How does an antibody grip a surface where greasy side chains lie among charges, hydroxyls and backbone groups? The urease accessory protein UreE, from a Gammaproteobacteria bacterium, poses this problem across a helix and neighboring strands.

Target: MRFDCFKKATDHEFSGNDDEIALPYDERKRSRGKGISEKGASVAWFLDRGEYLLGGDILVSTTDDFFSVKALPEPVSRVTATDNFALTRIAYHLGNRHVALEVREDELLYQPDYVLDQMVIGLGGFVDETVTPFQPEEGAYHAHSKH

Starting Fv: VH: QVQLVQSGAEVKKPGASVKVSCKASGYDDDTYLTSWVRQAPGQGLEWMGVINVLNNKKYAQKLQGRVTMTTDTSTSTAYMELRSLRSDDTAVYYCARRTPKRWGVWGQGTTVTVSS VL: DIQMTQSPSSLSASVGDRVTITCRASEDIDDFLSWYQQKPGKAPKLLIYAASFLNTGVPSRFSGSGSGTDFTLTISSLQPEDFATYYCQQYRRLGTFGQGTKLEIK

A model of the two together, with the target as the first chain:
């Protein structure tokens, strides 16, 4: 069964009975897309230009069906460092290259990239690749932000 | 495929040092991490530390001051040296590698026996 | 250091049994957890990484679950070759292991 979603729900709380759709970041950052839900439903979304999906968002179909969006675990490069100063410098340089970056208290995540991994290692970071849900900082797109 | 080959067994006296090597063969990325893990007889696995290809390293707190890890990228060999050996350093010492495509690659282990 | 506590420390089971081993972290490690199998005289063998992802070549009877602080390794139908010692390892903050769970034939 196919469900078309033109908006995100604004006041619906996730429930255990809601269906879920798990998507990697590259799919969630699109204003339009399609996927298969956990219960096997075909779900398409058509959001306003510039709007995208975050883990935790809820899509609502034209028939009032609700789909909780989850960040599908995906490959990431994971950075740690010996201290916060080193990690801060690494985050600065990754940001300067306009990397979609998830910033956490003691670690950074980005989509695997050999050249970025080499740069991070050169700055004194420890990089390993693992699989985890990935949700970069909101505004990671803002390399060309207007106002 | 990557294989890790470690140096042979060693017998040492208390107070001596031991240096274990871990040579990678086969195709590999130059972004890998090498971890060192030891296991005393009848005991569990104990993490010792980690080193990357640019000699950035971190050691287990318990071993700070007694352990040195180095790498030689020209020979694809990592080294772990443990100084001021005590009888409770008797263990099998393993190297392990993490790369984007090859999690869980381990060396065969190096038995180090410390006895008077 | 993040402490990893496995339960039980040993377990007796028969071929065909469903076996569950648990691992608890002293602080939140998200899903940065691996499970290893070790047989006597051999290096550990990676079974599962990222809490639930099966390593290449590992039989599908092995599965992992959990996130945060509580994790589970399950063997759905025990085989003769599964009698070994099992370890969890967190890799969120440089690599501590649990104390191990020895799985023995009943």
């Amino acid at each position: 069964m196919r469900f078309d979603c033109f908006k995100k729900a604004t006041d619906h709380e996730f429930s255990g009975n809601d269906d879920e759709i798990a998507l990697p970041y590259d799919e969630r950052k699109r204003s339009r897309g399609k996927g298969i839900s956990e219960k096997g439903a075909s779900v398409a979304w058509f959001l306003d230009r510039g709007e995208y999906l975050l883990g935790g968002d809820i899509l609502v179909s034209t028939t009032d069906d609700f789909f909780s969006v989850k960040a599908l675990p995906e490959p990431v490069s994971r950075v740690t460092a010996t201290d916060n100063f080193a990690l801060t410098r690494i985050a600065y340089h990754l940001g300067n290259r306009h990397v979609a970056l998830e910033v956490r208290e003691d670690e950074l995540l980005y989509q695997p990239d050999y050249v970025l991994d080499q740069m991070v290692i050169g700055l004194g970071g420890f990089v390993d690749e693992t699989v985890t849900p990935f949700q970069p900082e909101e505004g990671a797109y803002h390399a060309h932000s207007k106002h | 495929q990557v294989q890790l080959v470690q140096s042979g067994a060693e017998v040492k006296k208390p107070g001596a040092s031991v240096k274990v090597s871990c040579k990678a063969s086969g195709y590999d990325d130059d972004t890998y991490l090498t971890s060192w893990v030891r296991q005393a007889p009848g005991q569990g696995l104990e993490w010792m530390g980690v080193i990357n290809v640019l000699n950035n390293k971190k050691y287990a707190q318990k071993l700070q001051g007694r352990v040195t890890m180095t790498t030689d990228t020209s020979t694809s060999t990592a080294y772990m040296e443990l100084r001021s050996l005590r009888s409770d350093d008797t263990a099998v010492y393993y190297c392990a590698r993490r790369t984007p495509k090859r999690w869980g690659v381990w060396g065969q282990g190096t038995t180090v026996t410390v006895s008077s | 250091d993040i402490q990893m506590t496995q339960s039980p420390s040993s377990l007796s089971a028969s071929v065909g049994d469903r076996v569950t081993i648990t691992c608890r972290a002293s602080e939140d490690i998200d899903d940065f957890l691996s499970w290893y199998q070790q047989k006597p005289g051999k290096a550990p063998k990676l079974l599962i990484y990222a809490a639930s992802f099966l390593n290449t070549g590992v039989p599908s009877r092995f599965s992992g679950s959990g996130s945060g602080t509580d994790f589970t390794l399950t063997i759905s139908s025990l085989q003769p070759e599964d009698f070994a010692t099992y370890y969890c390892q967190q890799y969120r903050r440089l690599g501590t292991f649990g104390q191990g769970t020895k799985l023995e034939i009943k």

Every structure and outcome here comes from a prediction model, with nothing measured in an assay. Numbering is sequential along each chain; binder residues carry VH or VL, and the rest are UreE's. The template is the best design so far.

Problem. VH Thr31 lies against Tyr114 and Ile121, VH Leu54 meets Ile121, and VH Asp29 has no steady partner. What does VH D29S/T31N/L54A do?

Solution. The calculation strongly favors it, and it becomes the template. VH Asn31 rests on Tyr114 and Asp117, VH Ala54 still reaches Ile121, and VH Ser29 grazes Tyr114. These modest changes do not explain so large a gain.

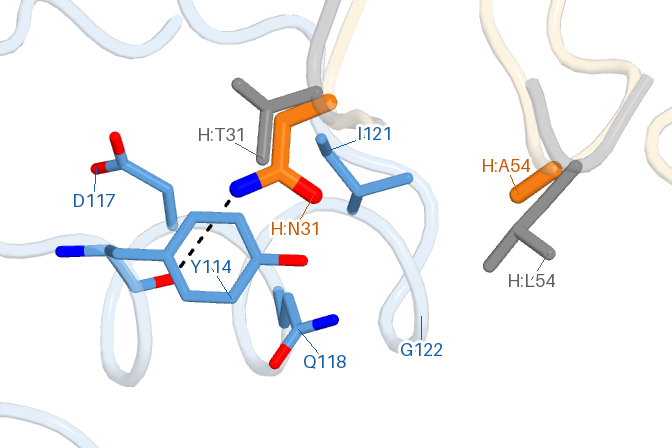
VH T31N/L54A beside Tyr114, Asp117 and Ile121, with old side chains gray, new ones orange and the target blue. Throughout, dashed lines are the polar contacts of just the one model drawn; the discussion ignores those that don't recur across predictions.

Problem. VL Tyr49 touches Val131. VL Tyr91 hydrogen-bonds to Thr130, VL Arg92 pairs with Glu107, and both backbones bond to Arg78. How does VL Y49K/Y91H/R92L fare?

Solution. It is a far poorer predicted binder and is dropped. The model cannot place it reliably; losing the hydroxyl and the salt bridge may contribute.

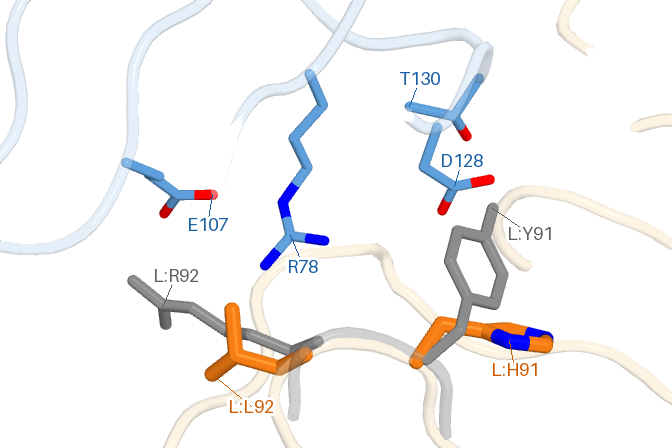
VL Y91H/R92L laid onto the template's pose, near Arg78, Glu107 and Thr130.

Problem. VH Lys57 brushes Phe126, and VL Asp31 hydrogen-bonds to Thr132. What follows from VH K57T with VL D31Y?

Solution. The pair is favored and joins the template. VL Tyr31 spreads over Pro73, Thr132 and Pro133, while VH Thr57 stays peripheral. New hydrogen bonds link VH Lys58 to Thr80 and VL Asp30 to Thr132. Aromatic rings suit proline surfaces, which plausibly helps, though neither mutation is tested alone.

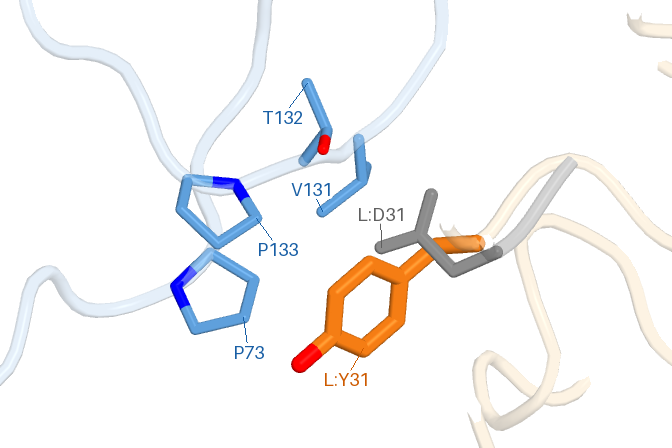
VL D31Y with Pro73, Thr132 and Pro133.

Problem. VH Asn52 bonds to the Gly125 backbone and touches Phe126, VH Thr57 skims Thr82 and Phe126, and VL Arg92 pairs with Glu107. What about VH N52I/T57M with VL R92N?

Solution. This trial is strongly disfavored and yields no trustworthy pose. Isoleucine's side chain cannot hydrogen-bond and asparagine cannot form a salt bridge, so two polar anchors are probably lost.

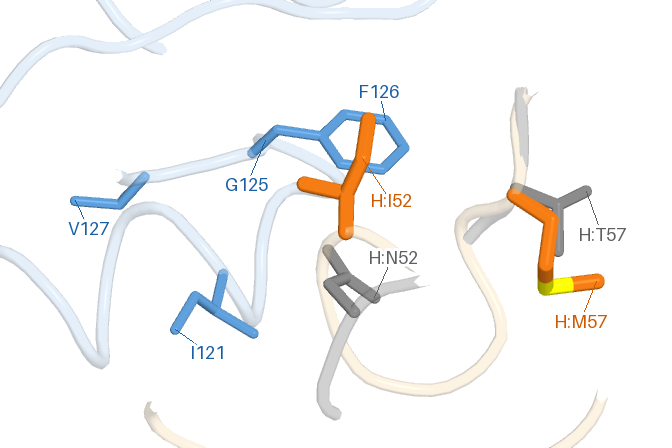
VH N52I/T57M laid onto the template's pose, near Gly125 and Phe126.

Problem. VH Asn56 sits against Gly124 and Phe126, and VH Pro100 against Glu129. Where does VH N56W/P100N lead?

Solution. Predicted binding is about unchanged, so the template stays. VH Trp56 adds Leu123 to its contacts, while VH Asn100 only skims Tyr114 and Glu129. A gain and a loss may cancel.

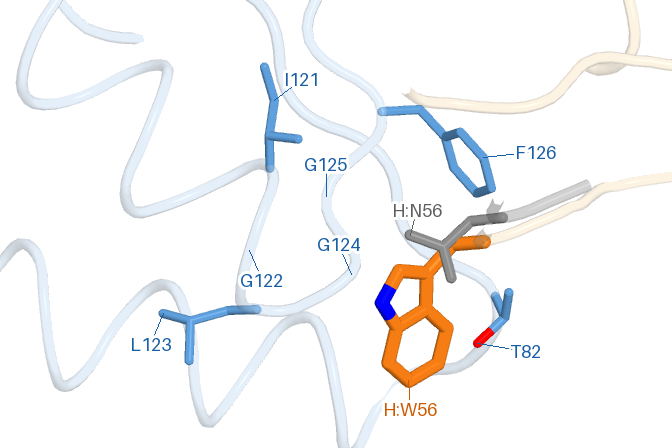
VH N56W beside Leu123, Gly124 and Phe126.

Problem. VH Asn31 now touches Ile121, VL Phe32 covers Arg78, Thr130 and Thr132, and VL Arg92 holds Glu107. What comes of VH N31D with VL F32W/R92S?

Solution. The result is a much poorer predicted binder. VL Trp32 adds a hydrogen bond to Glu107, but VL Ser92 keeps only the backbone bond to Arg78, and VH Asp31 disengages. VL Asp30 now lies near Glu107, so repulsion may compound the missing salt bridge.

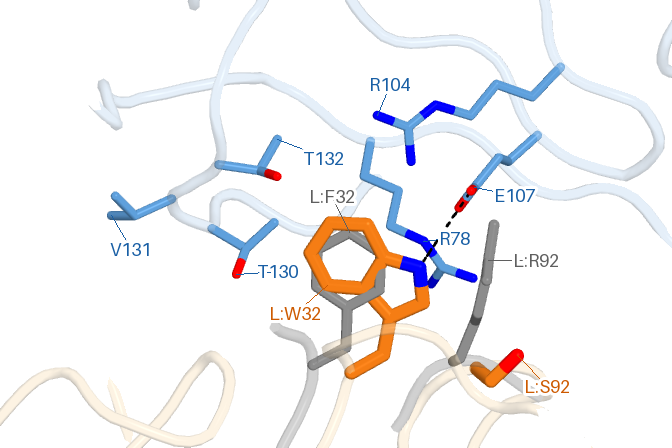
VL F32W/R92S with Arg78, Glu107 and Thr130.

Problem. VL Asp30 pairs with Arg104 and bonds to Thr132, while VL Tyr91 bonds to Thr130. How does VL D30S/Y91F compare?

Solution. The calculation heavily disfavors it. VL Ser30 hardly reaches either partner, and VL Phe91 keeps its backbone bond to Arg78 but loses Thr130. The missing carboxylate, hydroxyl or both likely matter.

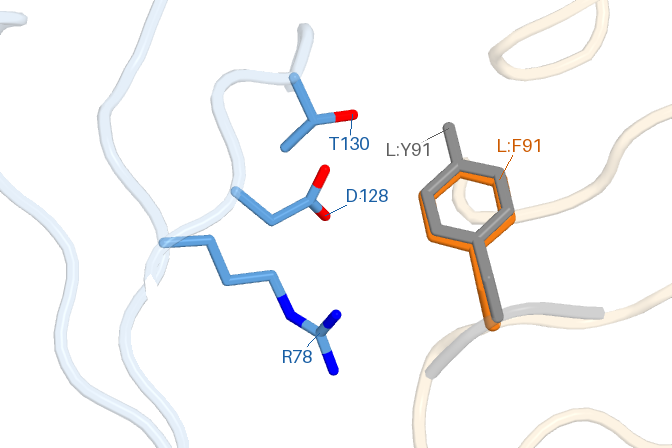
VL Y91F near Arg78, Asp128 and Thr130.

Problem. VH Leu33 leans on Phe126, and VL Phe32 on Arg78, Thr130 and Thr132. What happens with VH L33Q and VL F32L?

Solution. They make a poorer predicted binder, although VH Gln33 gains a bond to the Val127 backbone. VL Leu32 misses Thr132 and VL Tyr31 loses Pro133, suggesting looser packing along the loop.

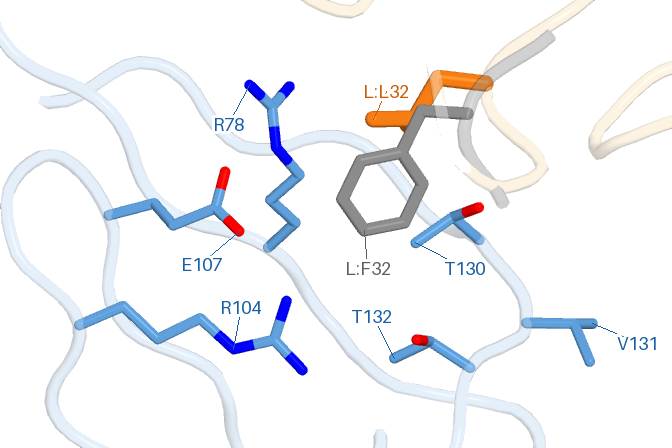
VL F32L beside Arg78, Thr130 and Thr132.

Problem. VH Asn31 meets Ile121, and VL Tyr31 spans Pro73, Thr132 and Pro133. What should we expect of VH N31V with VL Y31W?

Solution. They are disfavored by a wide margin. VH Val31 makes no lasting contact, and VL Trp31 retains only Pro133. The larger ring may fit this patch less well.

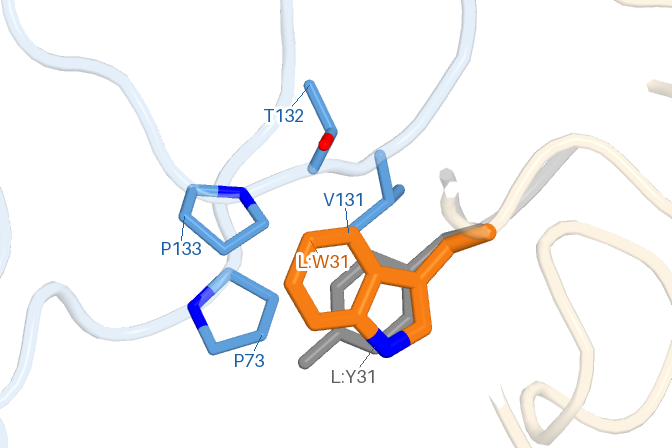
VL Y31W with Pro73, Thr132 and Pro133.

Problem. VH Asn52 bonds to the Gly125 backbone, and VL Phe32 covers Arg78, Thr130 and Thr132. How does VH N52D with VL F32M turn out?

Solution. It is a far poorer predicted binder. VH Asp52 loses the bond, perhaps because aspartate cannot donate a hydrogen to a carbonyl. VL Met32, like leucine, gives up Thr132.

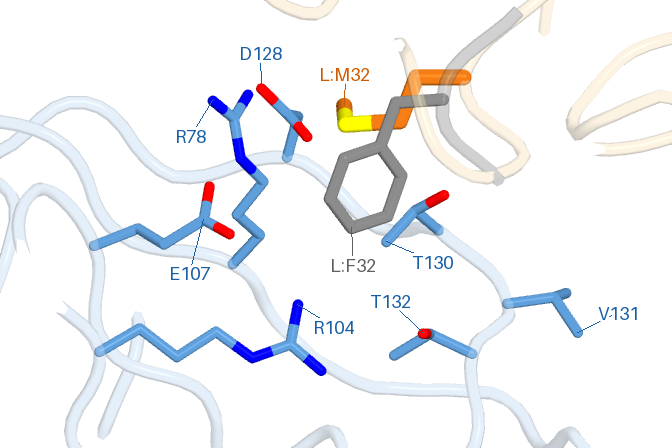
VL F32M near Arg78, Thr130 and Thr132.

Problem. VH Asn31 rests on Ile121, which VH Val53 only grazes. What does VH N31L/V53F bring?

Solution. The calculation is roughly indifferent, and neither mutation is kept. VH Leu31 contacts Tyr114, Gln118 and Ile121, but VH Phe53 finds no stable partner and VH Pro100 leaves Glu129, possibly offsetting the added packing.

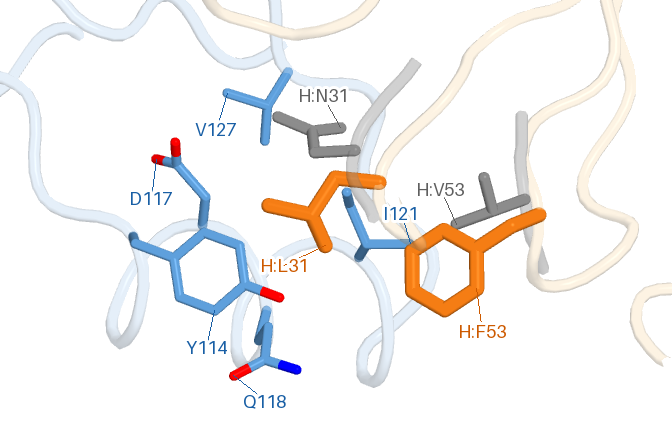
VH N31L/V53F beside Tyr114, Gln118 and Ile121.

Problem. VH Asp30 hydrogen-bonds to Tyr114, and VL Asp30 engages Arg104 and Thr132. What is the effect of VH D30N with VL D30S?

Solution. This pair is disfavored. VH Asn30 touches Tyr114 without the bond, and VL Ser30 again forfeits both polar links. Two setbacks with that serine suggest, without proving, that VL Asp30 is useful in this pose.

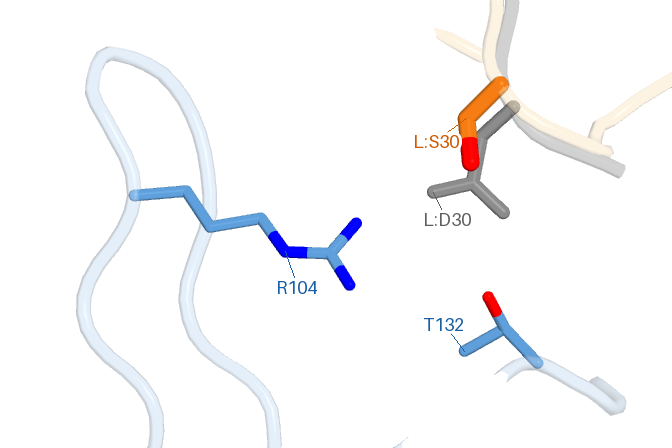
VL D30S with Arg104 and Thr132.

Problem. VH Pro100 lies on Glu129, and VL Phe32 on Arg78, Thr130 and Thr132. Which way does VH P100E with VL F32N go?

Solution. It gives a better predicted binder, the new template. The pose shifts: VL Asn32 hydrogen-bonds to Thr130, VH Glu100 meets Tyr114, and VH Ser29 and VH Asn31 both bond to Gln118. These gains may outweigh the salt bridges lost to Arg104 and Asp128, but neither mutation can take sole credit.

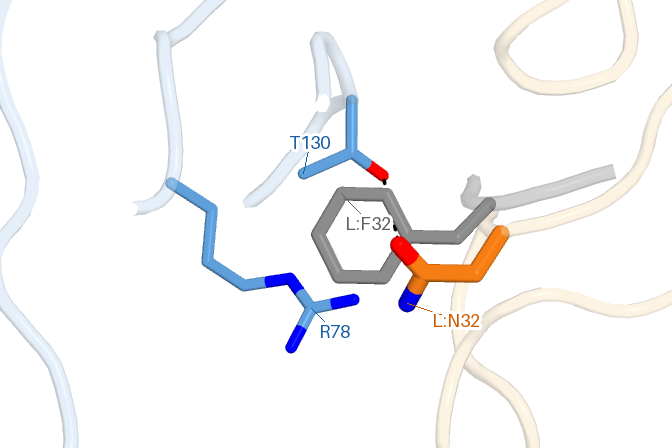
VL F32N near Arg78 and Thr130, with the old binder laid onto the new pose.

Problem. VH Tyr32 brushes Ile121, VH Arg98 pairs with Asp117 and bonds to the Val127 backbone, and VL Arg92 holds Glu107. What of VH Y32D/R98T with VL R92K?

Solution. The calculation strongly disfavors it. The pose moves, and neither new VH residue holds a contact. VL Lys92 preserves the salt bridge, so the VH mutations, especially the loss of arginine, are the likelier cause.

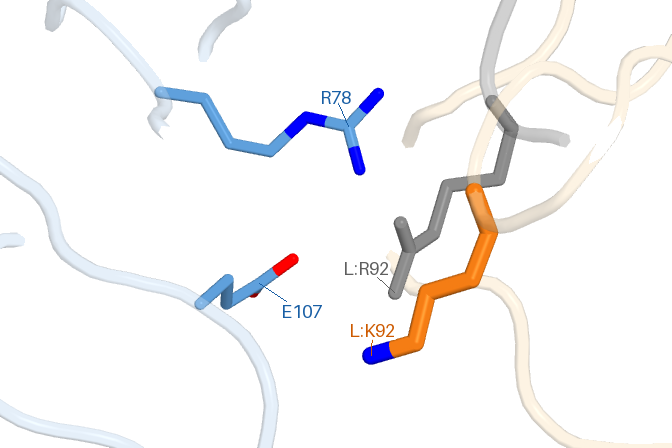
VL R92K beside Arg78 and Glu107.

The best design, a far better predicted binder than the start, carries VH D29S/T31N/L54A/K57T/P100E and VL D31Y/F32N.

Final Fv: VH: QVQLVQSGAEVKKPGASVKVSCKASGYDSDNYLTSWVRQAPGQGLEWMGVINVANNTKYAQKLQGRVTMTTDTSTSTAYMELRSLRSDDTAVYYCARRTEKRWGVWGQGTTVTVSS VL: DIQMTQSPSSLSASVGDRVTITCRASEDIDYNLSWYQQKPGKAPKLLIYAASFLNTGVPSRFSGSGSGTDFTLTISSLQPEDFATYYCQQYRRLGTFGQGTKLEIK

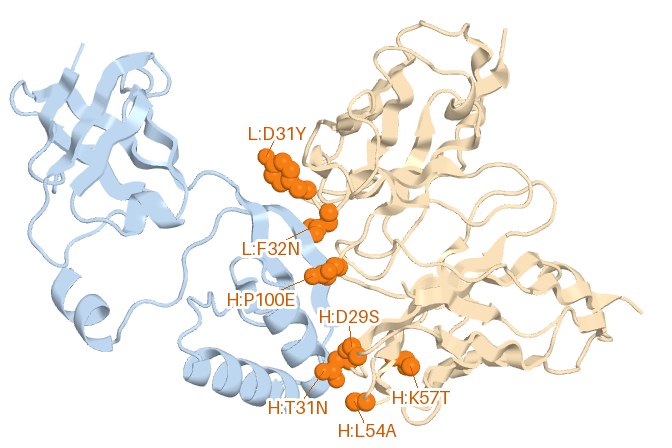
The final complex, with UreE pale blue, the binder pale orange and mutated side chains as orange spheres.

What, then, does UreE want? The predictions favor aliphatic side chains at VH 33, 50 and 53 over Ile121 and Phe126, surrounded by hydrogen bonds: VH Ser29 and VH Asn31 to Gln118, VH Asn52 to the Gly124 and Gly125 backbone, and VH Lys58 to Thr80. Arginines at VH 98, VH 102 and VL 92 answer Asp117, Glu129 and Glu107. Favored designs also have tyrosine at VL 31, against Pro73, and at VL 91, with VL Asp30 bonded to Thr132 and, in the best, a small amide at VL 32 bonded to Thr130.

The calculations argue against stripping these polar anchors, and added bulk brings no predicted gain in any trial that introduces tryptophan. Because mutations always come in groups, each single-position preference remains an inference.